Client: The target is a putative pterin-4-alpha-carbinolamine dehydratase.

Target sequence: MTEKLSDTARKTMLEPLFATGWEMVEGRDALKKSFNFKHFNAAFGWMTRVAMFAEKWDHHPEWFNVYNRVDVVLTTHDVGGLSTLDAKLARKMDGLAGLTGNS

Starting nanobody, numbered sequentially: QLQLVESGGGLVQPGGSLRLSCAASGFTFPVSYSAWVRQPHGKGLEYIAQIDEITGKAYYSDSVKGRFTISRDNAKNTLYLQMNSLKPEDTAMYYCAKSGWTDSGYKTYKGQGTQVTVSS

Structure prediction before any mutation:
């Protein structure tokens, strides 16, 4: 069911994400972004809201939290690279951080 | 001091085989992924094979699937790439890369590379 992004899908799905601060991980077919919040509670609250969607979609991020910063890496292990699920979760993360995709 | 040293490259005829090695040392953080990446002259990097260091599961690009095999020997901190049925299109500089979570974020380290040239 889940497939690695085609070359065409990469252009249409990843370019908007690059515009909101996502980057390719060097050496992996994966996306990364750092999110900064005003304090720990804001960061952790955002993580818990993200976690609800991650569980609903059975698609979970690699992430690291120190204080108000959350560093995120997204990839789909089953296909060895980026899939539409990564793009979907990335957009949800942006939306939850800004409530409307503000960043 | 972090080091990745690739070896095993060279000149080979089409249809031939090579085995690349990548010796790793000095990593003080848990490596989560290891990969082989290639760069044909004048072109961008192409991810060709990777291995999840936790599960041991390997993944390949369509361009090399069925011809190349990534493997590792964790006791020797060495990553391998067995390349079979080589084509002129496989000519490139080959790099190993290792990445993982550090206290300053997710970081990737790449060696200096080993040249593979496939020609008659």
């Amino acid at each position: 069911m889940t497939e690695k992004l085609s070359d065409t899908a990469r252009k249409t799905m990843l370019e908007p994400l690059f515009a909101t601060g996502w980057e390719m991980v060097e050496g992996r077919d994966a996306l990364k972004k750092s999110f900064n919040f005003k304090h720990f509670n804001a960061a952790f609250g955002w993580m818990t809201r993200v976690a609800m969607f991650a569980e609903k979609w059975d698609h979970h991020p690699e992430w690291f939290n120190v204080y108000n910063r959350v560093d995120v890496v997204l990839t789909t292990h089953d296909v060895g690279g980026l899939s539409t699920l990564d793009a979907k979760l990335a957009r949800k993360m942006d939306g939850l951080a800004g409530l409307t995709g503000n960043s | 001091q972090l080091q990745l040293v690739e070896s095993g490259g060279g000149l080979v005829q089409p249809g031939g085989s090579l085995r690349l090695s990548c010796a790793a040392s000095g990593f003080t953080f848990p490596v989560s992924y290891s990969a082989w990446v290639r760069q044909p002259h004048g072109k961008g990097l192409e991810y060709i094979a990777q291995i999840d260091e936790i599960t041991g599961k390997a993944y390949y690009s369509d361009s090399v699937k069925g011809r190349f095999t990534i493997s590792r020997d964790n006791a020797k901190n060495t990553l391998y790439l067995q390349m079979n049925s080589l084509k002129p299109e496989d000519t490139a500089m080959y790099y190993c890369a290792k990445s993982g979570w550090t206290d300053s974020g997710y970081k990737t380290y790449k060696g200096q590379g080993t040249q593979v040239t496939v020609s008659s």

Consultant: Every structure and outcome here is a prediction, and none rests on a measurement.

Client: Frankly, is p.Thr108Ser in the binder bad news for binding?

Consultant: No, good news: predicted binding rises. Thr108 hydrogen-bonds to the backbone of Glu26, in a target loop, and rests against that residue. Serine gives up the packing but keeps the bond, suggesting that the hydroxyl is the useful part. This variant becomes the working design.

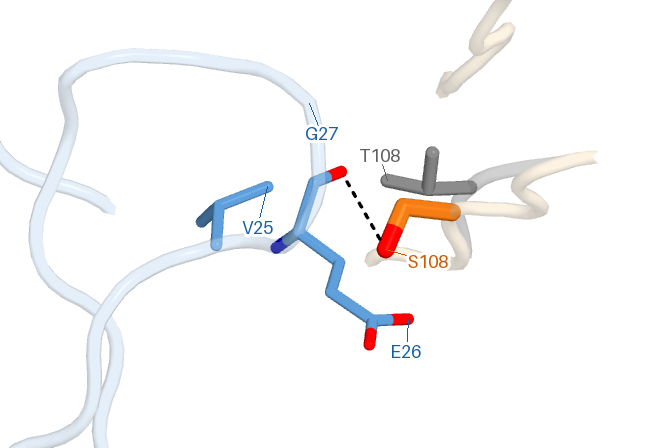
The p.Thr108Ser swap, with the old side chain in gray, the new one in orange, and target Val25, Glu26 and Gly27 in blue. Here and below, any dashes link polar atoms that lie close in one sampled model; the text follows the consensus of the predictions, so the two can differ.

Client: Does p.Ser99Trp reduce the binder's affinity for the target?

Consultant: Yes, it sharply reduces predicted affinity. Ser99 only grazes target Arg28, and with tryptophan there the binder cannot be placed reliably. The bulky ring may simply have no room beside this target loop. Ser99 stays.

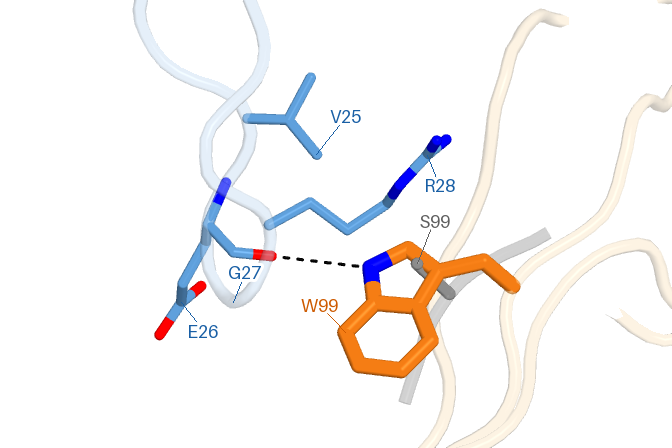
Binder p.Ser99Trp beside target Val25, Glu26, Gly27 and Arg28.

Client: What would you anticipate from p.Tyr106Phe?

Consultant: A decline in predicted binding. Both rings lie against target Val25 and Val73, but phenylalanine lacks the hydroxyl and loses the hydrogen bond to target Arg28. Other contacts shift too: binder Ser108 loses its bond to target Glu26, for example, while the backbone of binder Ser104 gains one to target Arg69. The working design keeps tyrosine.

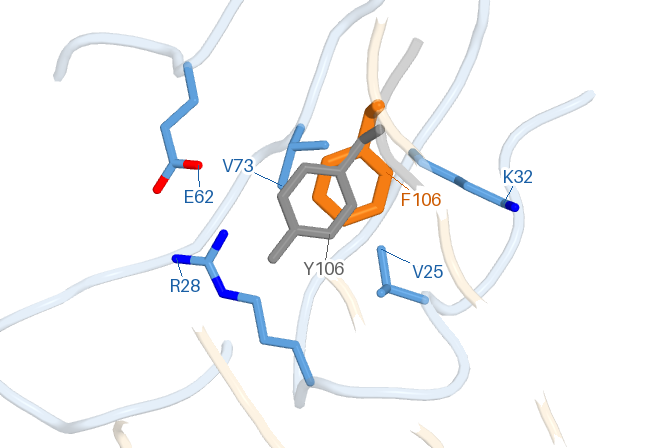
Binder p.Tyr106Phe among target Val25, Arg28, Lys32, Glu62 and Val73.

Client: Would the p.Trp101Tyr variant bind less well than the working design?

Consultant: Yes, less well, according to the prediction. Trp101 hydrogen-bonds to target Glu62 and spreads over a patch of strands comprising Glu62, Trp63, Phe64, Asp71, Val72 and Val73. Tyrosine retains a bond to Glu62 but loses the packing, so that bond alone seems insufficient.

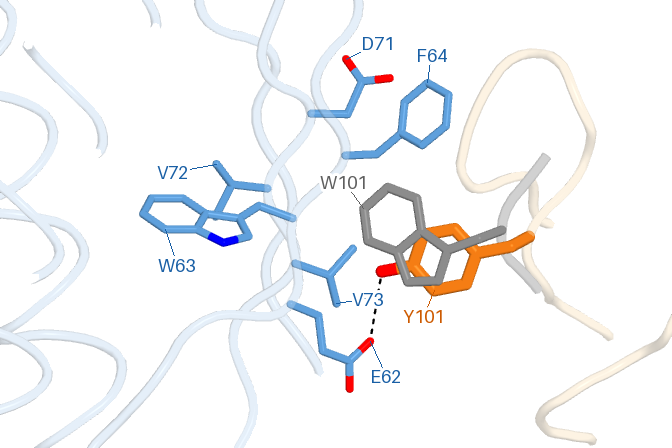
Binder p.Trp101Tyr facing target Glu62 to Phe64 and Asp71 to Val73.

Client: Does p.Trp101Phe do anything to binding at all?

Consultant: Yes, it is predicted to strengthen it. Phenylalanine cannot hydrogen-bond to target Glu62, yet it covers the same patch as tryptophan except for Val72. I infer that a compact, nonpolar ring fits this surface best, whereas tyrosine's hydroxyl may draw the ring out of position. Phe101 joins Ser108 in the working design.

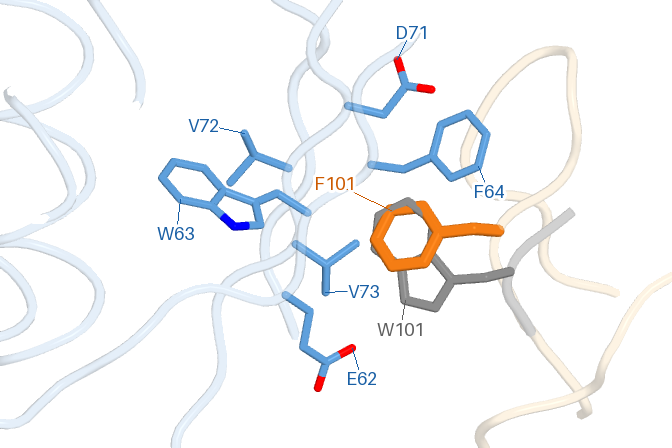
Binder p.Trp101Phe with target Glu62 to Phe64 and Asp71 to Val73.

Client: Would the binder bind better or worse after p.Gly105Ala?

Consultant: Far worse, as modelled. Either residue only brushes target Arg69 and Asp71, although binder Gln50 also stops resting on target Gly80. Those contacts hardly explain so large a drop. Glycine allows backbone shapes that alanine disfavors, and the binder loop may need one of them.

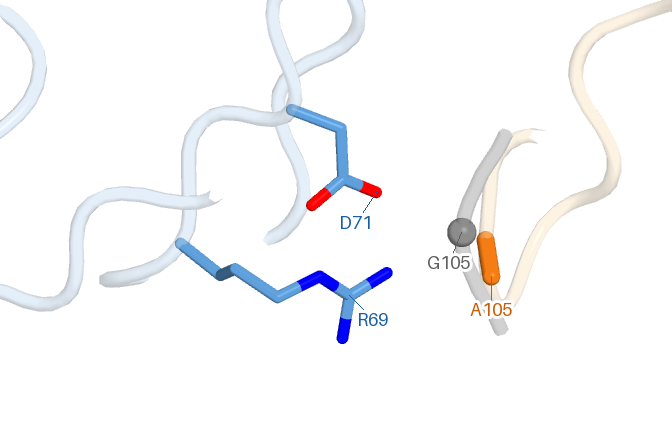
Binder p.Gly105Ala near target Arg69 and Asp71.

Client: Is p.Tyr106Asn bad news for binding?

Consultant: Yes, predicted binding suffers badly. Tyr106 lies against target Val25 and Val73 while bonding to Arg28, and the asparagine variant yields no trustworthy bound arrangement. A short amide probably can neither cover the valines nor reach as far as the tyrosine hydroxyl.

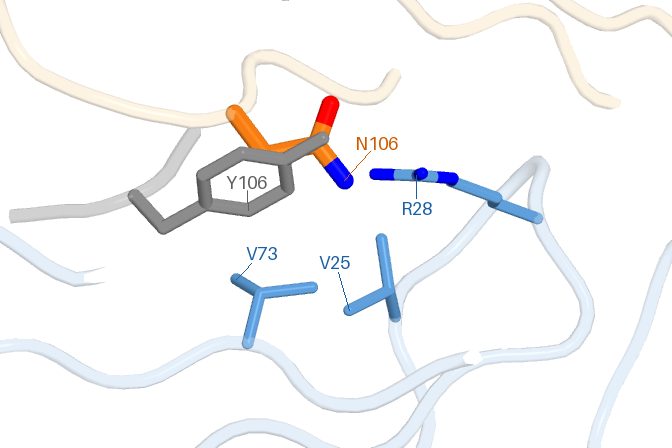
Binder p.Tyr106Asn alongside target Val25, Arg28 and Val73.

Client: Does p.Tyr106Glu reduce affinity?

Consultant: Yes, computed affinity falls steeply. Glutamate could in principle pair with target Arg28, as tyrosine does through a hydrogen bond, but the complex is too uncertain to assign contacts. Putting a charge where the ring meets the target's hydrophobic valines is probably costly.

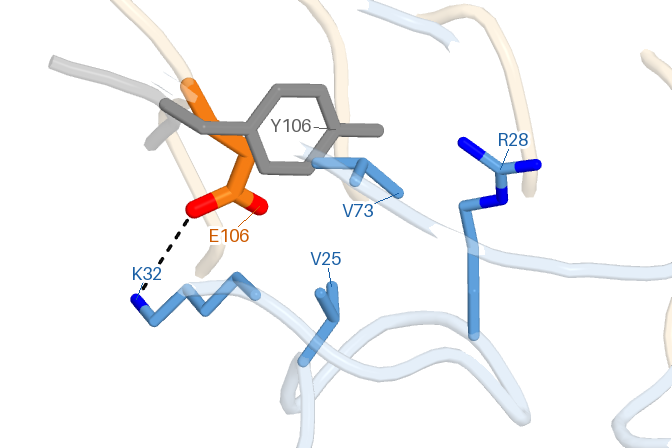
Binder p.Tyr106Glu with target Val25, Arg28, Lys32 and Val73.

Client: With Phe101 now in the binder, what would you expect from p.Tyr106Phe?

Consultant: A large predicted decline. The ring still meets target Val25 and Val73, but the bond to Arg28 disappears again, and binder Gln50 loses its packing against target Gly80. Removing a hydroxyl can be costly when it has a well-placed partner, as this one appears to.

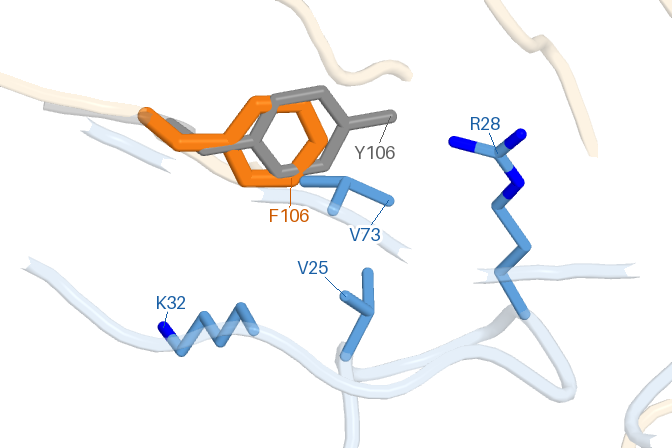
Binder p.Tyr106Phe next to target Val25, Arg28, Lys32 and Val73.

Client: Would the p.Asp52Tyr variant bind less well than the working design?

Consultant: No, it is expected to bind better. Asp52 hydrogen-bonds to target His77 in the starting complex, but by this stage it scarcely reaches that helix residue. Tyrosine settles against the histidine, plausibly because its longer, flat side chain offers a broad surface to the imidazole ring. Tyr52 is carried forward.

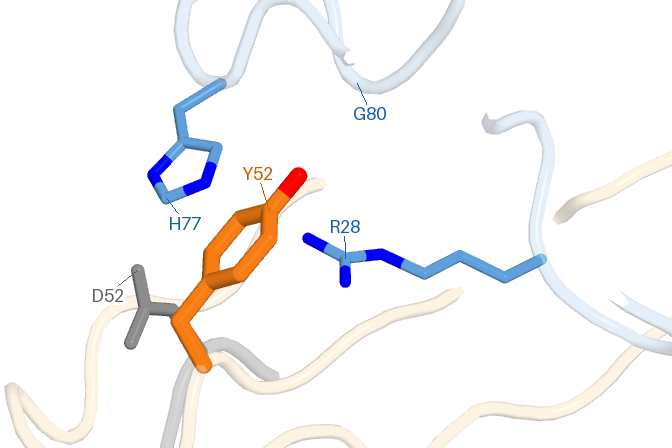
Binder p.Asp52Tyr near target Arg28, His77 and Gly80.

Client: Does going back with p.Ser108Thr do anything to binding?

Consultant: Yes, it weakens predicted binding. Here both residues touch target Glu26 and hydrogen-bond to its backbone, but with threonine, binder Ala97 loses contact with target Gly27. The extra methyl may disturb how this target loop sits against the binder. Serine stays.

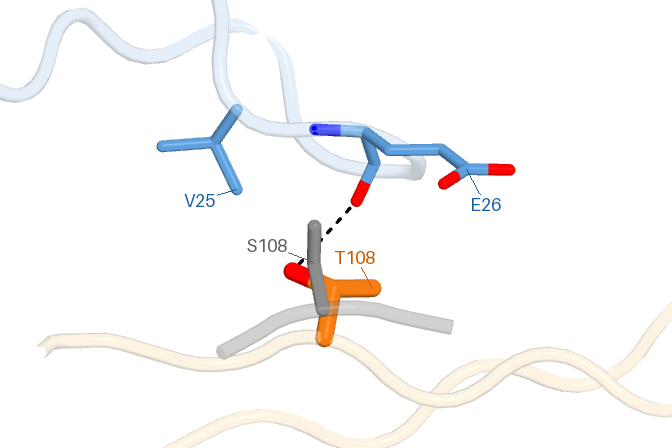
Binder p.Ser108Thr beside target Val25 and Glu26.

Client: Would binding be better or worse after p.Tyr33Leu?

Consultant: Much worse, by the prediction. Leucine leans on target Arg28 as tyrosine does, but binder Gln50 loses both its packing against target Gly80 and its hydrogen bond to that backbone. The aromatic ring may help position neighboring parts of the interface in a way that a branched chain cannot.

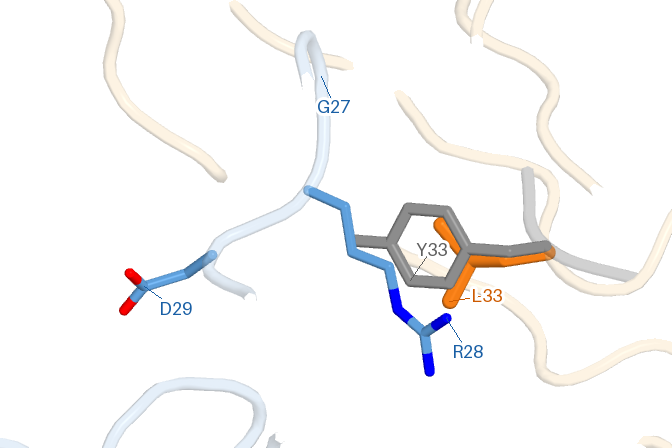
Binder p.Tyr33Leu facing target Gly27, Arg28 and Asp29.

Client: Plainly put, is p.Tyr33Thr bad news?

Consultant: Yes, modelled binding suffers greatly. Threonine still touches target Arg28, but binder Gln50 no longer packs against target Gly80. Binder Tyr59 also trades its bond to the target Val79 backbone for contact with His77 and Asp78. The smaller side chain seems to let this side of the interface shift.

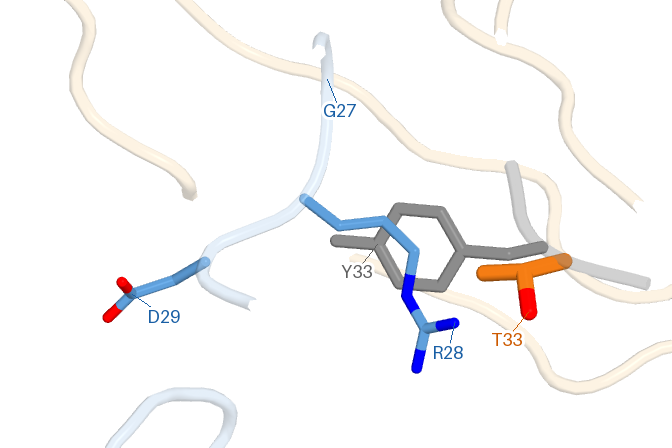
Binder p.Tyr33Thr with target Gly27, Arg28 and Asp29.

Client: Does the reversal p.Phe101Trp reduce affinity?

Consultant: Yes, predicted affinity drops. Tryptophan covers the same target strands and adds Val72, this time without a hydrogen bond to Glu62. Touching more of the target need not mean fitting it better, though the contacts alone do not say why. The working design keeps Phe101.

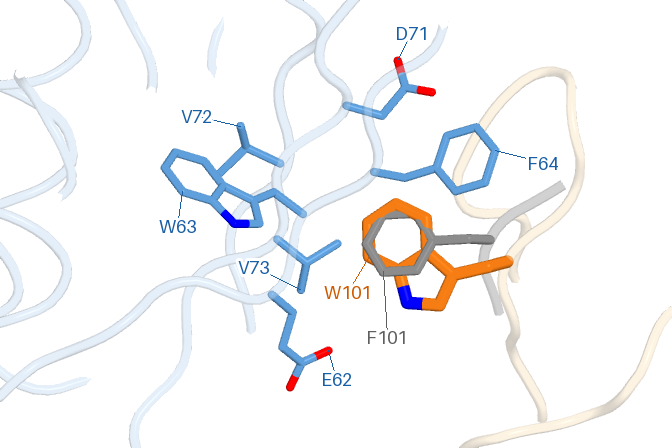
Binder p.Phe101Trp against target Glu62 to Phe64 and Asp71 to Val73.

Client: What outcome would you anticipate for p.Tyr59Met?

Consultant: Essentially no change in predicted binding. Tyr59 hydrogen-bonds to the backbone of target Val79 and lies against Val79 and Gly80. Methionine instead rests on Asp78 and Val79 in the target helix, and its flexible chain may pack well enough to offset the lost bond. With no clear gain, Tyr59 stays.

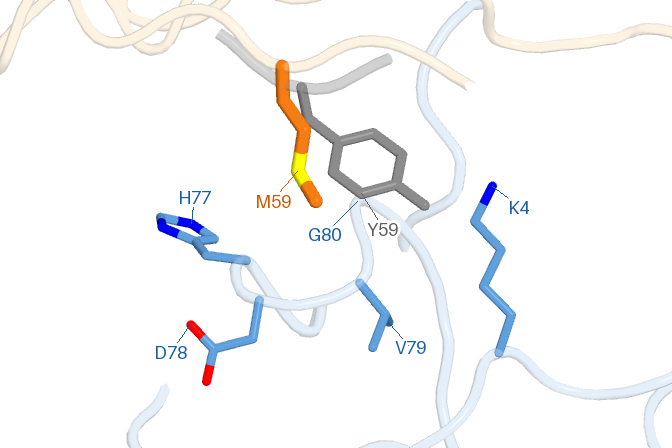
Binder p.Tyr59Met near target Lys4 and His77 to Gly80.

Client: Now that the binder has Tyr52, would p.Tyr106Phe bind less well than the working design?

Consultant: Yes, far less well in the prediction. Contact with target Val25 and Val73 survives, but the hydrogen bond to target Arg28 goes, as does one from this residue's backbone to target Lys32. Binder Gln50 also lets go of target Gly80. The hydroxyl appears to matter in each of these backgrounds.

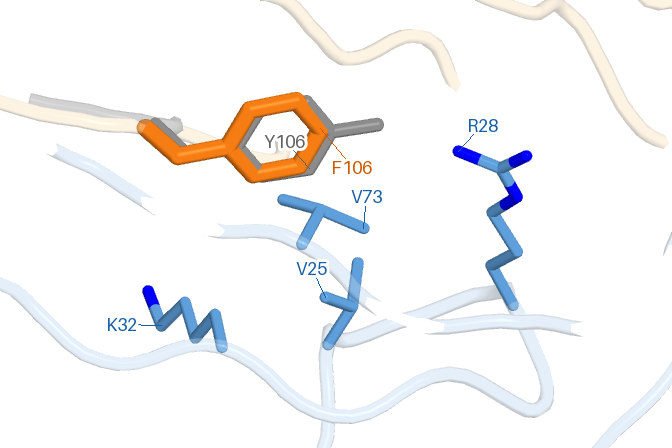
Binder p.Tyr106Phe amid target Val25, Arg28, Lys32 and Val73.

Client: Does p.Tyr52Glu affect binding at all?

Consultant: Yes, it is predicted to weaken it. Tyrosine rests on target His77, whereas glutamate finds no lasting partner. Binder Gln50 loses its hold on target Gly80, and binder Tyr59 its bond to target Val79, although binder Tyr106 gains packing against target Lys32. With both acids faring worse than tyrosine, the ring seems more useful here than a negative charge.

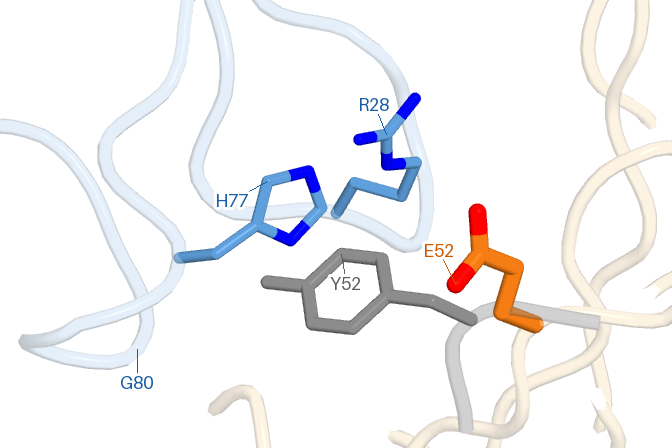
Binder p.Tyr52Glu beside target Arg28, His77 and Gly80.

Client: Would the binder do better or worse after p.Tyr33Glu?

Consultant: Far worse, in computed binding. Glutamate keeps tyrosine's contact with target Arg28 and even adds a salt bridge to it, so the contacts do not explain the loss. Perhaps the charge pair cannot repay the cost of stripping water from the carboxylate and giving up the ring. Tyr33 stays.

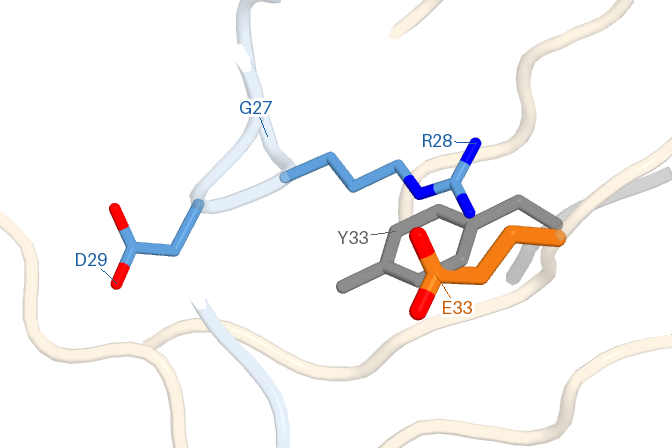
Binder p.Tyr33Glu alongside target Gly27, Arg28 and Asp29.

Client: Which design comes out best overall?

Consultant: The one carrying p.Asp52Tyr/p.Trp101Phe/p.Thr108Ser. It is predicted to bind far better than the starting nanobody, and its interface is modelled with confidence.

Final sequence: QLQLVESGGGLVQPGGSLRLSCAASGFTFPVSYSAWVRQPHGKGLEYIAQIYEITGKAYYSDSVKGRFTISRDNAKNTLYLQMNSLKPEDTAMYYCAKSGFTDSGYKSYKGQGTQVTVSS

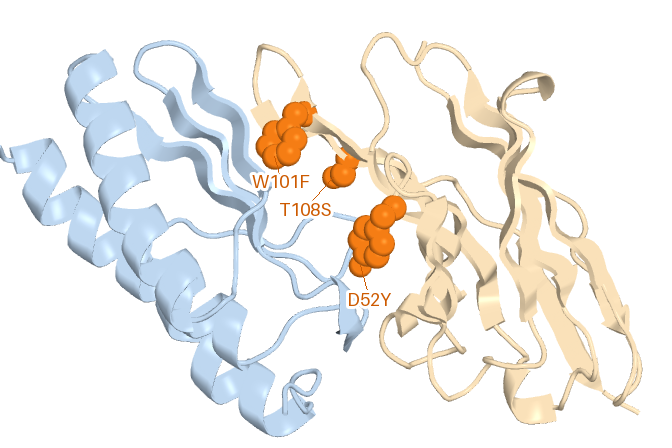
The whole final complex, with the target in pale blue, the binder in pale orange, and the side chains changed by p.Asp52Tyr/p.Trp101Phe/p.Thr108Ser as orange spheres.

Client: So what does this target want from a binder?

Consultant: The predictions favor aromatic side chains, each matched to its site. At binder position 101, phenylalanine suits the target strands around Phe64 and Val73 better than tryptophan or tyrosine. At 106 they favor tyrosine, whose ring covers target Val25 and Val73 while its hydroxyl can bond to Arg28. Tyrosine is also preferred at 33, against target Arg28, and at 52, against target His77.

Around those rings, they favor small binder residues: Ser108, bonded to the target Glu26 backbone, along with Ser99 and Gly105. Position 59 accepts tyrosine or methionine. The contact between binder Gln50 and target Gly80 looks worth preserving, since many poorer variants lose it, though no swap tests it directly.

The predictions argue against adding bulk at binder positions 99 or 105, removing the ring at 33 or the hydroxyl at 106, and putting glutamate at 33, 52 or 106, even when a target arginine or histidine lies close by.